Reading an antibody interface on a HigB family toxin, change by change

The target is a type II toxin-antitoxin system HigB family toxin from Bradyrhizobium sp., and the binder is an antibody Fv, a heavy-chain and a light-chain variable domain. Toxins of this family typically cut messenger RNA until a partner antitoxin restrains them. Every structure and every binding outcome here is computed; none has been measured in a laboratory.

Target sequence: MVVIGTDIVERFFAERAGHRGIDAARAQYRAWLAIAEASEWRTPQDVKRSHPKASILKGGRVVFNIKANDYRLIALVQYRDGVLMIRFFGDHDDYDKVDAETV
Starting binder sequence: VH: EVQLVESGPGLVKPSETLSLTCTVSRFSNSNDAWTWIRQPPGKGLEWIGGILIGRKARYSSWAKSRVTISVDTSKNQFSLKLSSVTAADTAVYYCARLQYGDSDSQFTLDLWGQGTLVTVSS VL: DIQMTQSPSSLSASVGDRVTITCQSIKSRAFLILGWYQQKPGKAPKLLIYEADKLESGVPSRFSGSGSGTDFTLTISSLQPEDFATYYCAGLDTSSFVFTFGQGTKVEIK

Computed backbone of the complex, before any changes:
Amino acid sequence: MVVIGTDIVERFFAERAGHRGIDAARAQYRAWLAIAEASEWRTPQDVKRSHPKASILKGGRVVFNIKANDYRLIALVQYRDGVLMIRFFGDHDDYDKVDAETV
Amino acid sequence: EVQLVESGPGLVKPSETLSLTCTVSRFSNSNDAWTWIRQPPGKGLEWIGGILIGRKARYSSWAKSRVTISVDTSKNQFSLKLSSVTAADTAVYYCARLQYGDSDSQFTLDLWGQGTLVTVSS
Amino acid sequence: DIQMTQSPSSLSASVGDRVTITCQSIKSRAFLILGWYQQKPGKAPKLLIYEADKLESGVPSRFSGSGSGTDFTLTISSLQPEDFATYYCAGLDTSSFVFTFGQGTKVEIK
């Protein structure tokens, strides 16, 4: 997939530099990003085979878990074009404040 | 439940190619990597390399020039070939799963074969 | 490849002792996803700790891990007879996707 919107995630980490657990979250995000960039997800089922715990939402949106349940990454996936746009990255509390279908 | 079993010759002559096969009960996640580790007698564990199914293999720096890891999904197998062996390649060889993705023990070697001793001797 | 150095290389301890093993890496926890592995003679290694500080299912609670920056620690709070083994730190470098083991620490009965 071509992944865009990585600046959202990098800003999240920059704002929390030195906080407990942020370094481990960065390592987990790097691993997720490498898998996504190496993948050719053509359908939501491809995403589910790759990430069984991911939540498939309407409108091409997917919620990924990063560092188990600690963080959520919301992506808008254009399956036809092979593009994944990151729309949101945050912890459990941050995620509860957004609408995953519209953010 | 996934299970891993190493198989292959226990004795290899110097300068020849060491060839091992790991049989996997099933390939469960396309992001899991299937890896080889070795342990010379009385010494530590040494990661050789691994491959994601349908993806590029990764090797330790010492292994790049001598090692090929491949996968055969139709037989539920992945293999190790180590060329130009010497006595220094005598070791117990393990296959193991490196978990990727959203599993509980992510990015770890959570599942191991029993290991097979390979002796390099003339 | 990431270099990881364990300290000590070996130790002798009695049942009931608190045991601490350290692992120092060139790369910090921001790049390295580290685990701890136990190996008994003639057996395959077994995962104890994942993500530096999380206990694997079925592993006794006397085992714990911690890590900050480039320094990682495995602790056994009260050593049991079945804990005499060799322990390895090991981890995935998320910049190269190469996996590496430390040299190991042998824990022997005193």
């Amino acid at each position: 997939m071509v992944v865009i919107g990585t600046d959202i995630v990098e800003r999240f980490f920059a704002e929390r530099a030195g906080h407990r657990g942020i370094d481990a979250a960065r390592a987990q995000y790097r691993a997720w990003l490498a898998i996504a960039e190496a993948s050719e997800w053509r359908t939501p089922q491809d995403v589910k085979r790759s990430h069984p715990k991911a939540s498939i939402l309407k409108g091409g949106r997917v919620v990924f878990n990063i560092k188990a349940n600690d963080y959520r990454l919301i992506a808008l996936v254009q399956y036809r074009d092979g593009v994944l746009m990151i729309r949101f990255f945050g912890d459990h509390d941050d995620y509860d404040k957004v609408d995953a279908e519209t953010v | 439940e996934v299970q891993l079993v190493e198989s292959g010759p226990g004795l290899v002559k110097p300068s020849e190619t060491l060839s091992l096969t790991c049989t996997v009960s099933r390939f469960s996640n396309s992001n899991d990597a299937w890896t080889w580790i070795r342990q010379p007698p009385g010494k530590g564990l040494e990661w050789i390399g691994g491959i994601l199914i349908g993806r590029k293999a990764r090797y330790s720096s010492w292994a790049k020039s001598r090692v090929t890891i491949s996968v055969d999904t139709s037989k539920n197998q992945f293999s190790l070939k180590l060329s130009s062996v010497t006595a220094a390649d005598t070791a117990v060889y393990y296959c193991a799963r490196l978990q990727y993705g959203d599993s509980d023990s992510q990015f770890t070697l959570d599942l191991w074969g029993q290991g097979t001793l390979v002796t390099v001797s003339s | 490849d990431i270099q990881m150095t364990q300290s000590p290389s070996s130790l002798s301890a009695s049942v009931g002792d608190r045991v601490t093993i350290t692992c120092q890496s060139i790369k910090s926890r921001a790049f390295l996803i580290l685990g701890w592995y136990q190996q008994k003679p003639g057996k395959a290694p077994k995962l104890l700790i994942y993500e530096a500080d999380k206990l694997e299912s079925g592993v006794p609670s006397r085992f714990s891990g911690s890590g900050s920056g480039t320094d990682f620690t495995l602790t056994i709070s009260s050593l049991q007879p079945e804990d005499f083994a060799t322990y390895y730190c090991a981890g995935l470098d998320t910049s190269s996707f190469v996996f590496t083991f430390g040299q190991g620490t042998k824990v022997e009965i005193k």

Residues are numbered sequentially along each chain. The site on the target combines helix residues from Asp23 to Ala38 with the loop at Ser39 and Glu40, the stretch from Arg49 to Lys53, and the edge near Asn65 to Ala68. In the starting model, heavy-chain Tyr100 and Phe107 and light-chain Phe31, Ile33, Thr94 and Phe97 cover the helices, while heavy-chain Arg55 reaches Ala38 and Ser39 and Asp102 reaches Lys53. Each variant below is compared with the parent, the best design so far.

1. Problem: Explain what heavy-chain Y100W with light-chain A30S/F31D/T94V does to the predicted binding. Solution: It is predicted to impair binding severely, so the starting design remains the parent. There, Tyr100 rests on target Ile35, light-chain Ala30 and Phe31 meet Asp23 and Arg30, and Thr94 touches Ala27, Arg30 and Ala31. The variant has no reliable modelled pose, so its new contacts are unknown. Losing the aromatic ring at light-chain 31 may contribute, but four changes came together.

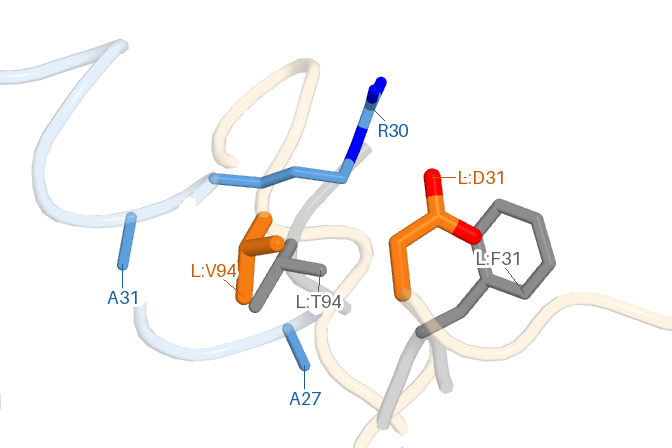
Close-up of light-chain T94V and F31D with target Ala27, Arg30 and Ala31; the old side chains are gray, the new ones orange and the target's residues blue. Throughout, dashed lines are the polar contacts of just the one model drawn; the text goes by what most predictions agree on, which may be fewer bonds.

2. Problem: Does heavy-chain R55E, a single change, undermine what the parent already does well against the target? Solution: Yes, the prediction is that it weakens binding, and the parent stays. Arg55, in the second heavy-chain loop, hydrogen-bonds to Ser39 and to the backbone of Ala38. With Glu55 the model cannot settle on a pose. The likely reason is charge: a negative side chain is poorly suited to a neighborhood that includes target Glu40.

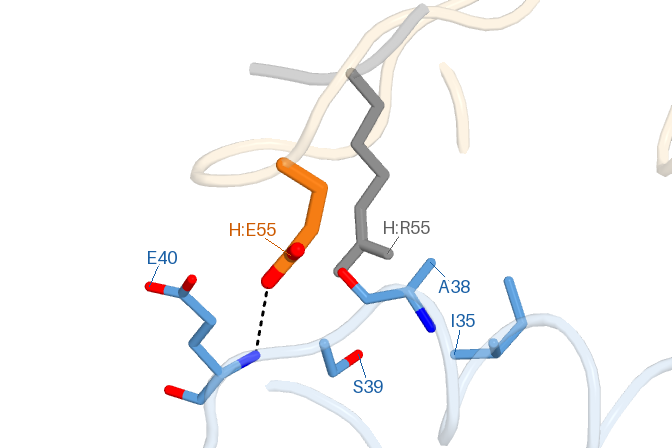
Close-up of heavy-chain R55E with target Ile35, Ala38, Ser39 and Glu40.

3. Problem: Is the variant with heavy-chain A33N/S105Y/T108A and light-chain A30S a stronger or weaker predicted binder than the parent? Solution: Stronger, by prediction, and all four changes carry forward. Ser105, in the third heavy-chain loop, had no steady contact; Tyr105 packs against Gln28, Ala31, Trp32 and Ile35 and hydrogen-bonds to His51. The binder also shifts on the target, bringing heavy-chain Ile53 onto Ala34 and Ile35 while Arg55 loses its Ser39 bond. Light-chain Ser30 gives up Ala30's contacts, and Asn33 and Ala108 touch nothing steadily. The large aromatic Tyr105 probably accounts for much of the gain, though it was not tested alone.

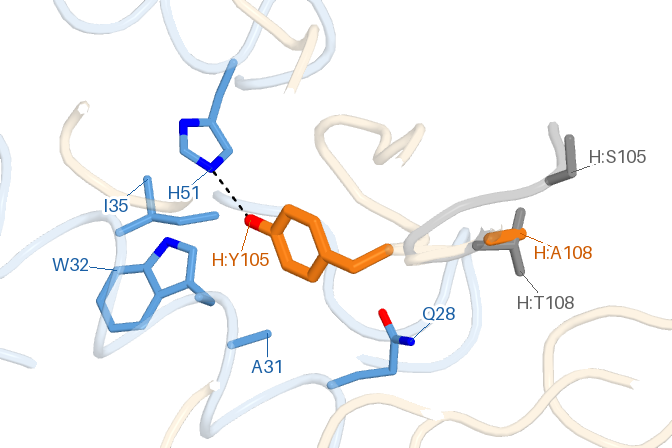
Close-up of heavy-chain S105Y and T108A, with the old binder laid onto the new pose, and target Gln28, Ala31, Trp32, Ile35 and His51.

4. Problem: Would the variant with heavy-chain S103D/Y105N and light-chain F31D/I33Y be predicted to bind better or worse than the parent? Solution: Far worse than the reference, so none of these changes is kept. In the parent, Ser103 packs on Asn65 and pairs backbone to backbone with Lys67 and Ala68, Tyr105 covers the helix, and light-chain Phe31 and Ile33 reach Ala27. No dependable pose shows what replaces them. Asn105 is much smaller than Tyr and has no ring, a plausible part of the loss.

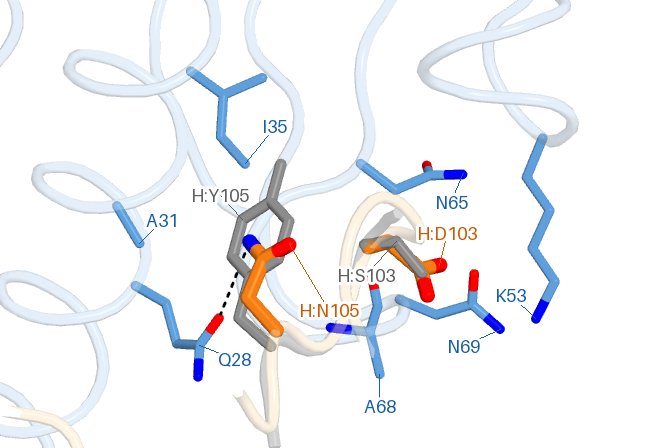
Close-up of heavy-chain S103D and Y105N with target Gln28, Ala31, Ile35, Lys53, Asn65, Ala68 and Asn69.

5. Problem: Explain what heavy-chain I53W/S103I with light-chain T94W/F97Y does to the predicted binding. Solution: It is expected to impair binding strongly, and the parent is unchanged. Ile53 lies on target Ala34 and Ile35, Ser103 holds the Asn65 to Ala68 edge, and light-chain Thr94 and Phe97 sit against Ala27, Ala31 and Ala34. The variant's pose is too uncertain to read. Two tryptophans, much bulkier than the residues they replace, may crowd a surface that was already closely covered.

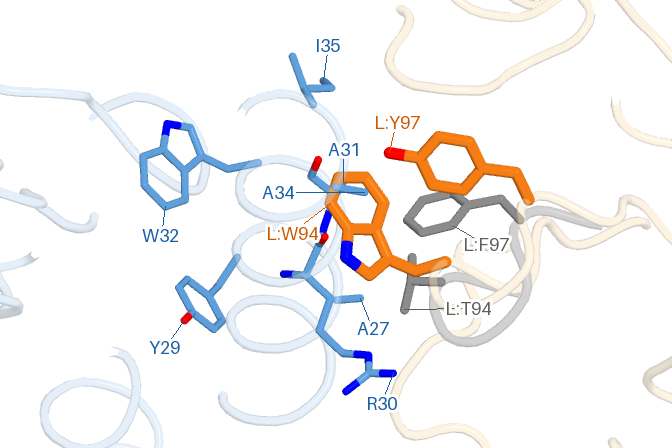
Close-up of light-chain T94W and F97Y, with the variant laid onto the earlier design's pose, and target Ala27, Tyr29, Arg30, Ala31, Trp32, Ala34 and Ile35.

6. Problem: Does the set heavy-chain I53T/Y105K and light-chain T94N/F97Y undermine what the parent already does well against the target? Solution: Yes, with a large predicted loss, so the parent stands. The changes fall on Ile53, Tyr105, Thr94 and Phe97, all of which touch the target's helices. No convincing pose emerges for the replacements. Lys105 exchanges an aromatic ring for a flexible positive chain, which probably suits Trp32 and Ile35 less well, but its share cannot be separated.

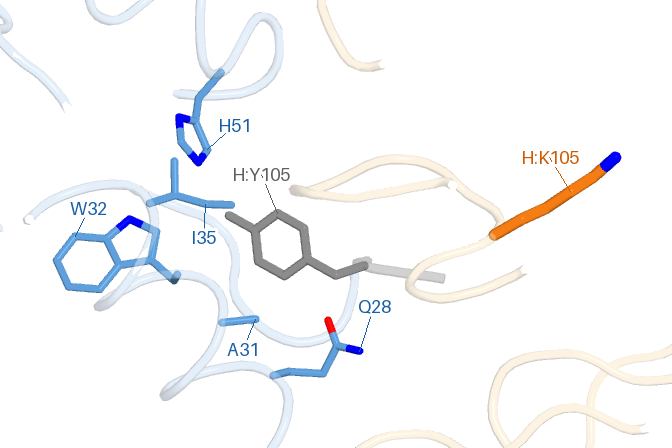
Close-up of heavy-chain Y105K, with the variant laid onto the earlier design's pose, and target Gln28, Ala31, Trp32, Ile35 and His51.

7. Problem: Is the variant with heavy-chain D102T/D104L and light-chain I33V/T94I a stronger or weaker predicted binder than the parent? Solution: Much weaker, according to the prediction, and nothing is carried forward. Asp102 packs around His51, Pro52 and Lys53 and hydrogen-bonds to the backbone of Lys53, while Asp104 lies on Ala68. Light-chain Ile33 and Thr94 both touch Ala27. The model offers no trustworthy pose, and the parent's contacts alone do not show which of the four changes is to blame.

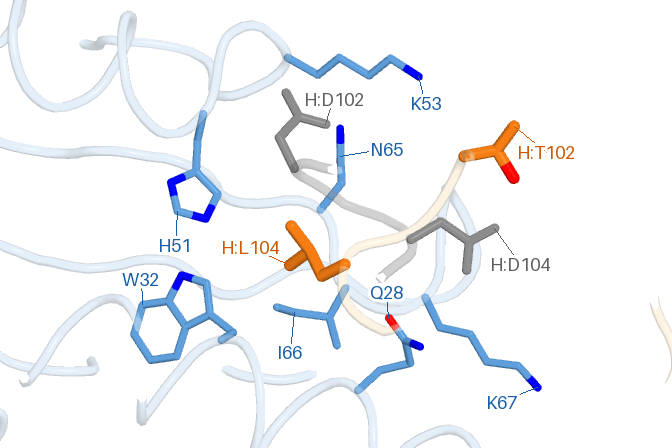
Close-up of heavy-chain D102T and D104L, with the variant laid onto the earlier design's pose, and target Gln28, Trp32, His51, Lys53, Asn65, Ile66 and Lys67.

8. Problem: Would the variant with heavy-chain I53N/G54L/D104N and light-chain I33Q be predicted to bind better or worse than the parent? Solution: Better than the reference, and all four changes join the parent. Asn53 leaves Ala34 and Ile35, packs on Ala38 and hydrogen-bonds to Ser39. Nearby, Arg55 now forms a salt bridge with Glu40. Asn104 keeps its packing on Ala68 and adds a hydrogen bond to that residue's backbone. Leu54 makes no steady contact, and light-chain Gln33 only grazes the helix. The gain may come from better polar and charged pairing around Ser39 and Glu40.

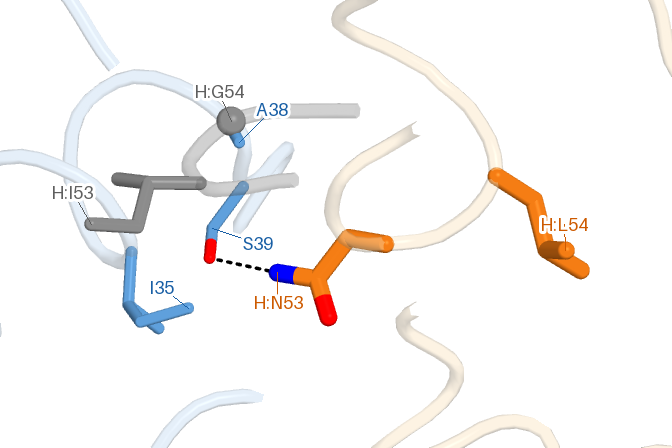
Close-up of heavy-chain I53N and G54L, with the old binder laid onto the new pose, and target Ile35, Ala38 and Ser39.

9. Problem: Explain what heavy-chain Q106N, made alone, does to the predicted binding. Solution: It is predicted to enhance binding, so Asn106 is carried forward. Yet the contacts do not explain why. Gln106, in the third heavy-chain loop, made only marginal contact with target Gln28, and the shorter Asn106 does the same. Asp102 even loses its hydrogen bond to the backbone of Lys53 in this model.

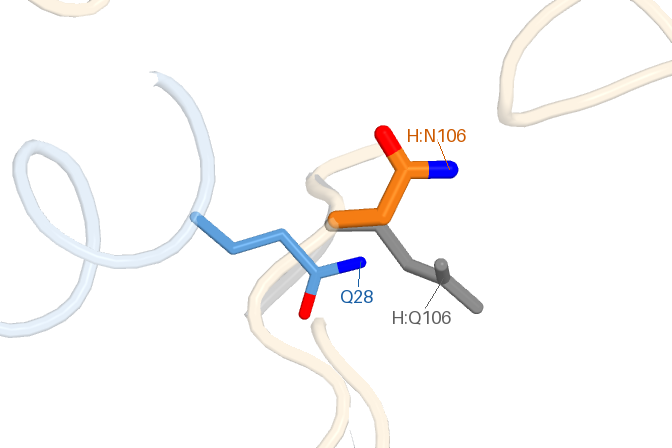
Close-up of heavy-chain Q106N with target Gln28.

10. Problem: Does the set heavy-chain R55V/Y100F/N104Y and light-chain E51P undermine what the parent already does well against the target? Solution: Yes, and the predicted loss is large; the parent stays. Here the pose can be read. Val55 has neither Arg55's salt bridge with Glu40 nor its bond to the Ala38 backbone. Phe100 only brushes Ile35, and light-chain Pro51 drops a hydrogen bond to Gln28. Tyr104 gains packing on Lys67 and Ala68 but gives up its own Gln28 bond. Replacing a charged Arg with a nonpolar Val opposite Glu40 is a likely contributor.

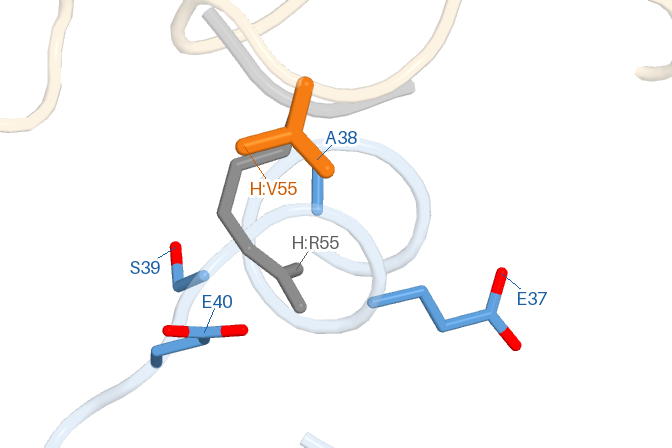
Close-up of heavy-chain R55V with target Glu37, Ala38, Ser39 and Glu40.

11. Problem: Is the variant with heavy-chain N29G and light-chain R29D/F31Y/D53S a stronger or weaker predicted binder than the parent? Solution: Stronger, the model predicts, and all four changes are adopted. Only light-chain position 31 touches the target steadily: Phe31 packed on Arg26 and Arg30, whereas Tyr31 packs on Asp23, Ala24 and Ala27. Tyr keeps the ring and adds a polar hydroxyl, which may suit this mixed patch. The other three positions show no steady contact before or after, so any effect of theirs is unexplained.

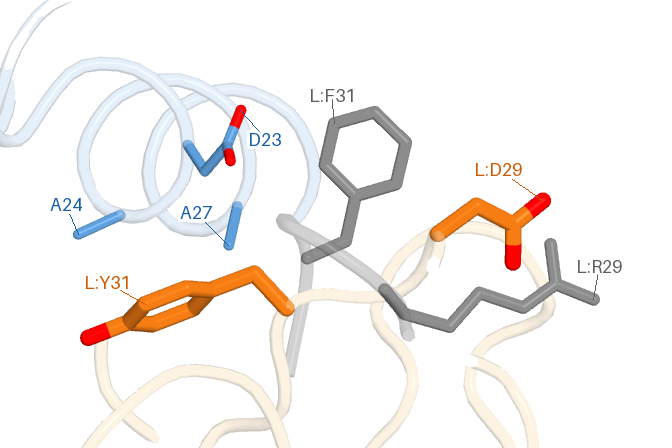
Close-up of light-chain F31Y and R29D, with the old binder laid onto the new pose, and target Asp23, Ala24 and Ala27.

12. Problem: Would the variant with the single heavy-chain change D102K be predicted to bind better or worse than the parent? Solution: Neither; it comes out about the same, and the parent keeps Asp102. In the parent, Asp102 packs on His51, Pro52 and Lys53 and again bonds to the Lys53 backbone. Lys102 makes no steady contact, and Ser103 loses its hold on Asn65, Lys67 and Ala68. In return, heavy-chain Asn31 hydrogen-bonds to Ser50, and Tyr100 to His51. These gains may roughly offset the losses.

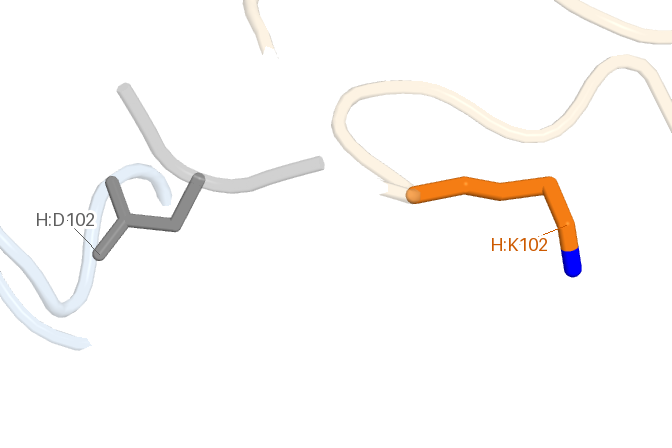
Close-up of heavy-chain D102K, with the old binder laid onto the new pose and no target residue close enough to be drawn.

13. Problem: Explain what heavy-chain N53L/Y100D/S103P with light-chain Q33T does to the predicted binding. Solution: It is predicted to impair binding badly, so the parent is retained. Asn53 bonds to Ser39, Tyr100 packs on Ile35, Ser103 pairs with the Lys67 and Ala68 backbone, and light-chain Gln33 skims the helix. The variant yields no pose worth interpreting. Putting a charged Asp where a ring lay against nonpolar Ile35 is one probable cause among four changes.

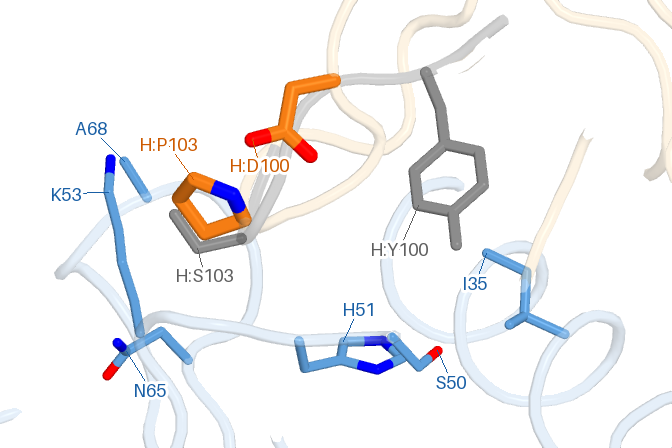
Close-up of heavy-chain S103P and Y100D with target Ile35, Ser50, His51, Lys53, Asn65 and Ala68.

14. Problem: Does the set heavy-chain Q99H/Y105F and light-chain Y31F/L34F undermine what the parent already does well against the target? Solution: Yes, by a wide predicted margin, and the parent remains. Phe105 still packs on Gln28, Trp32, His51 and Ile66, but the hydrogen bond to His51 is gone. Light-chain Phe31 returns to Arg26 and Arg30, leaving Asp23, Ala24 and Ala27. Positions 99 and 34 have no steady contact either way. Both Tyr-to-Phe changes remove a polar hydroxyl, which plausibly matters here.

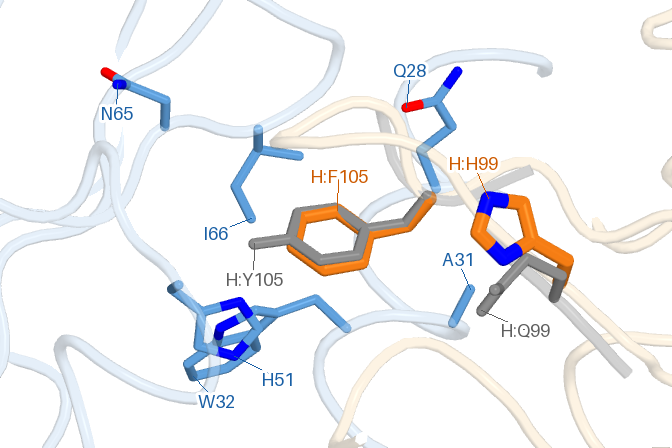
Close-up of heavy-chain Y105F and Q99H with target Gln28, Ala31, Trp32, His51, Asn65 and Ile66.

15. Problem: Is the variant with heavy-chain L52T/R58T/Y105F and light-chain S95N a stronger or weaker predicted binder than the parent? Solution: Far weaker, by prediction, and the parent holds. Leu52 packs on Ala34, and Tyr105 spans Gln28, Trp32, His51 and Ile66. Arg58 has no steady contact, and light-chain Ser95 just reaches Arg30. The pose is unreliable. Thr52 offers less nonpolar surface to Ala34 than Leu does, a possible part of the loss alongside Phe105.

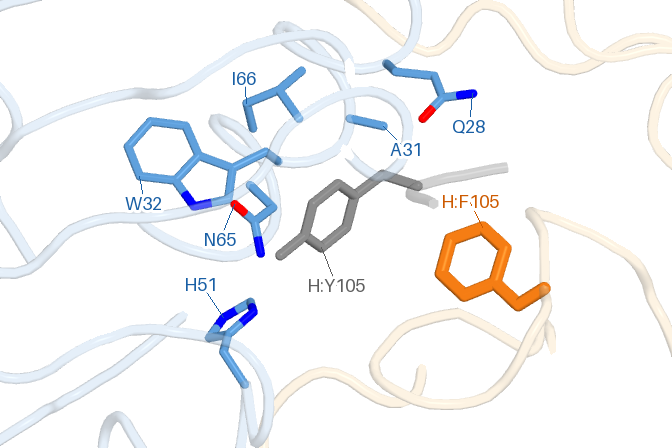
Close-up of heavy-chain Y105F, with the variant laid onto the earlier design's pose, and target Gln28, Ala31, Trp32, His51, Asn65 and Ile66.

16. Problem: Would the variant with heavy-chain L52K/R55Y/Y105N and light-chain F97Y be predicted to bind better or worse than the parent? Solution: Far worse than the reference, leaving the parent in place. It alters four contact residues at once: Leu52 and light-chain Phe97 on Ala34, Arg55 at Glu40, and Tyr105 along the helix and His51. No solid pose is found. Tyr55 lacks the positive charge that pairs with Glu40, which probably hurts, though the other changes may too.

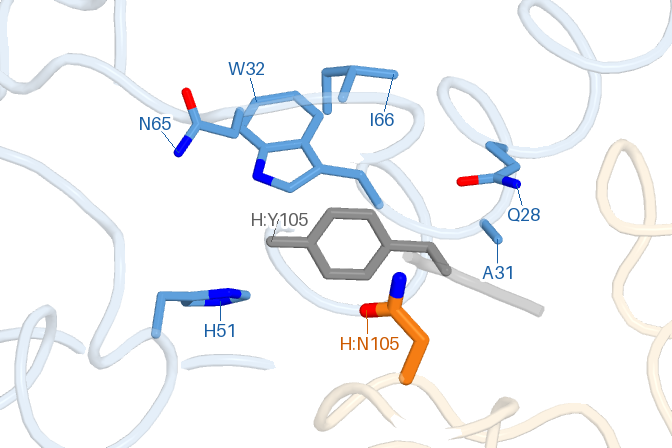
Close-up of heavy-chain Y105N, with the variant laid onto the earlier design's pose, and target Gln28, Ala31, Trp32, His51, Asn65 and Ile66.

17. Problem: Explain what heavy-chain S30E/N104D with light-chain Y31H/T94N does to the predicted binding. Solution: It is expected to impair binding heavily, so the parent is kept. Ser30 packs on Arg49 and its backbone bonds to Ser50; Asn104 bonds to Gln28; light-chain Tyr31 and Thr94 share Ala27. The replacements have no clear modelled pose. His31 has a smaller ring than Tyr and no hydroxyl, which may weaken that corner, but the cause cannot be isolated.

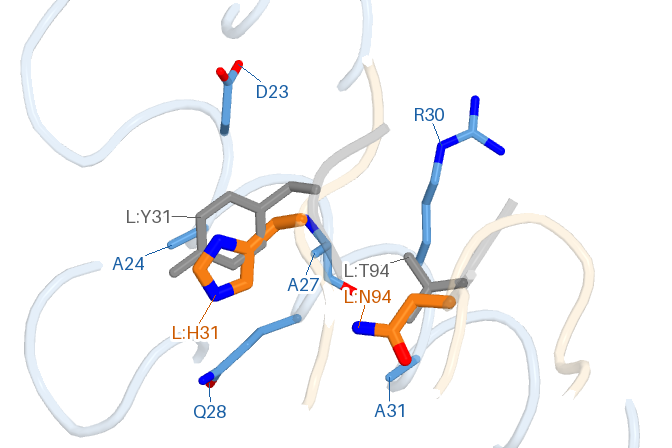
Close-up of light-chain Y31H and T94N with target Asp23, Ala24, Ala27, Gln28, Arg30 and Ala31.

The best design overall is therefore the variant from problem 11, predicted to bind far better than the starting design.

Final binder sequence: VH: EVQLVESGPGLVKPSETLSLTCTVSRFSGSNDNWTWIRQPPGKGLEWIGGILNLRKARYSSWAKSRVTISVDTSKNQFSLKLSSVTAADTAVYYCARLQYGDSNYNFALDLWGQGTLVTVSS VL: DIQMTQSPSSLSASVGDRVTITCQSIKSDSYLQLGWYQQKPGKAPKLLIYEASKLESGVPSRFSGSGSGTDFTLTISSLQPEDFATYYCAGLDTSSFVFTFGQGTKVEIK

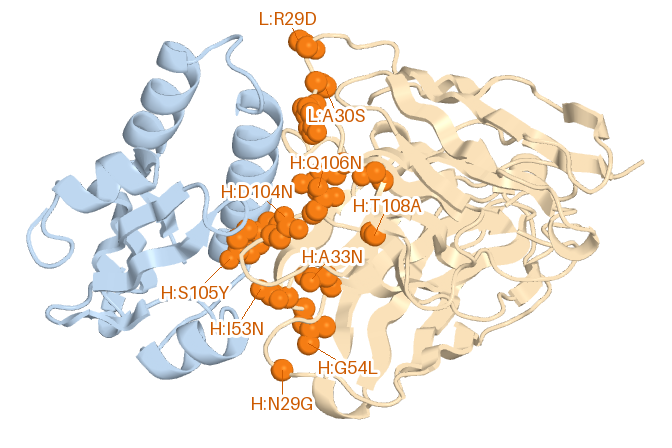
The whole final complex, with the target pale blue, the binder pale orange and the side chains that differ from the start shown as orange spheres.

What does this target want from a binder? The predictions favor a large aromatic with a hydroxyl at heavy-chain 105, where Tyr spans Gln28, Trp32, His51 and Ile66; Asn, Lys and Phe all appear in variants that fare far worse, always with other changes. They favor Arg at heavy-chain 55, facing Glu40. Glu there is worse on its own, and Val and Tyr belong to losing sets.

Around Ser39, a small polar Asn at heavy-chain 53 looks suitable, while Trp, Thr and Leu appear only in losing sets. Asn at heavy-chain 104 likewise belongs to a winning set, unlike Leu, Tyr or a return to Asp. On the light chain, Tyr31 seems to fit the patch of Asp23, Ala24 and Ala27 better than Phe, Asp or His, again without a test in isolation.

Against the nonpolar helix surface, it seems prudent to keep heavy-chain Leu52 and Tyr100 and light-chain Thr94 and Phe97, since every set that alters them loses heavily. Heavy-chain 102 is more forgiving: Lys alone is about as good as Asp. What to avoid, on this evidence, is negative charge facing Glu40, and trading away several contact residues at once.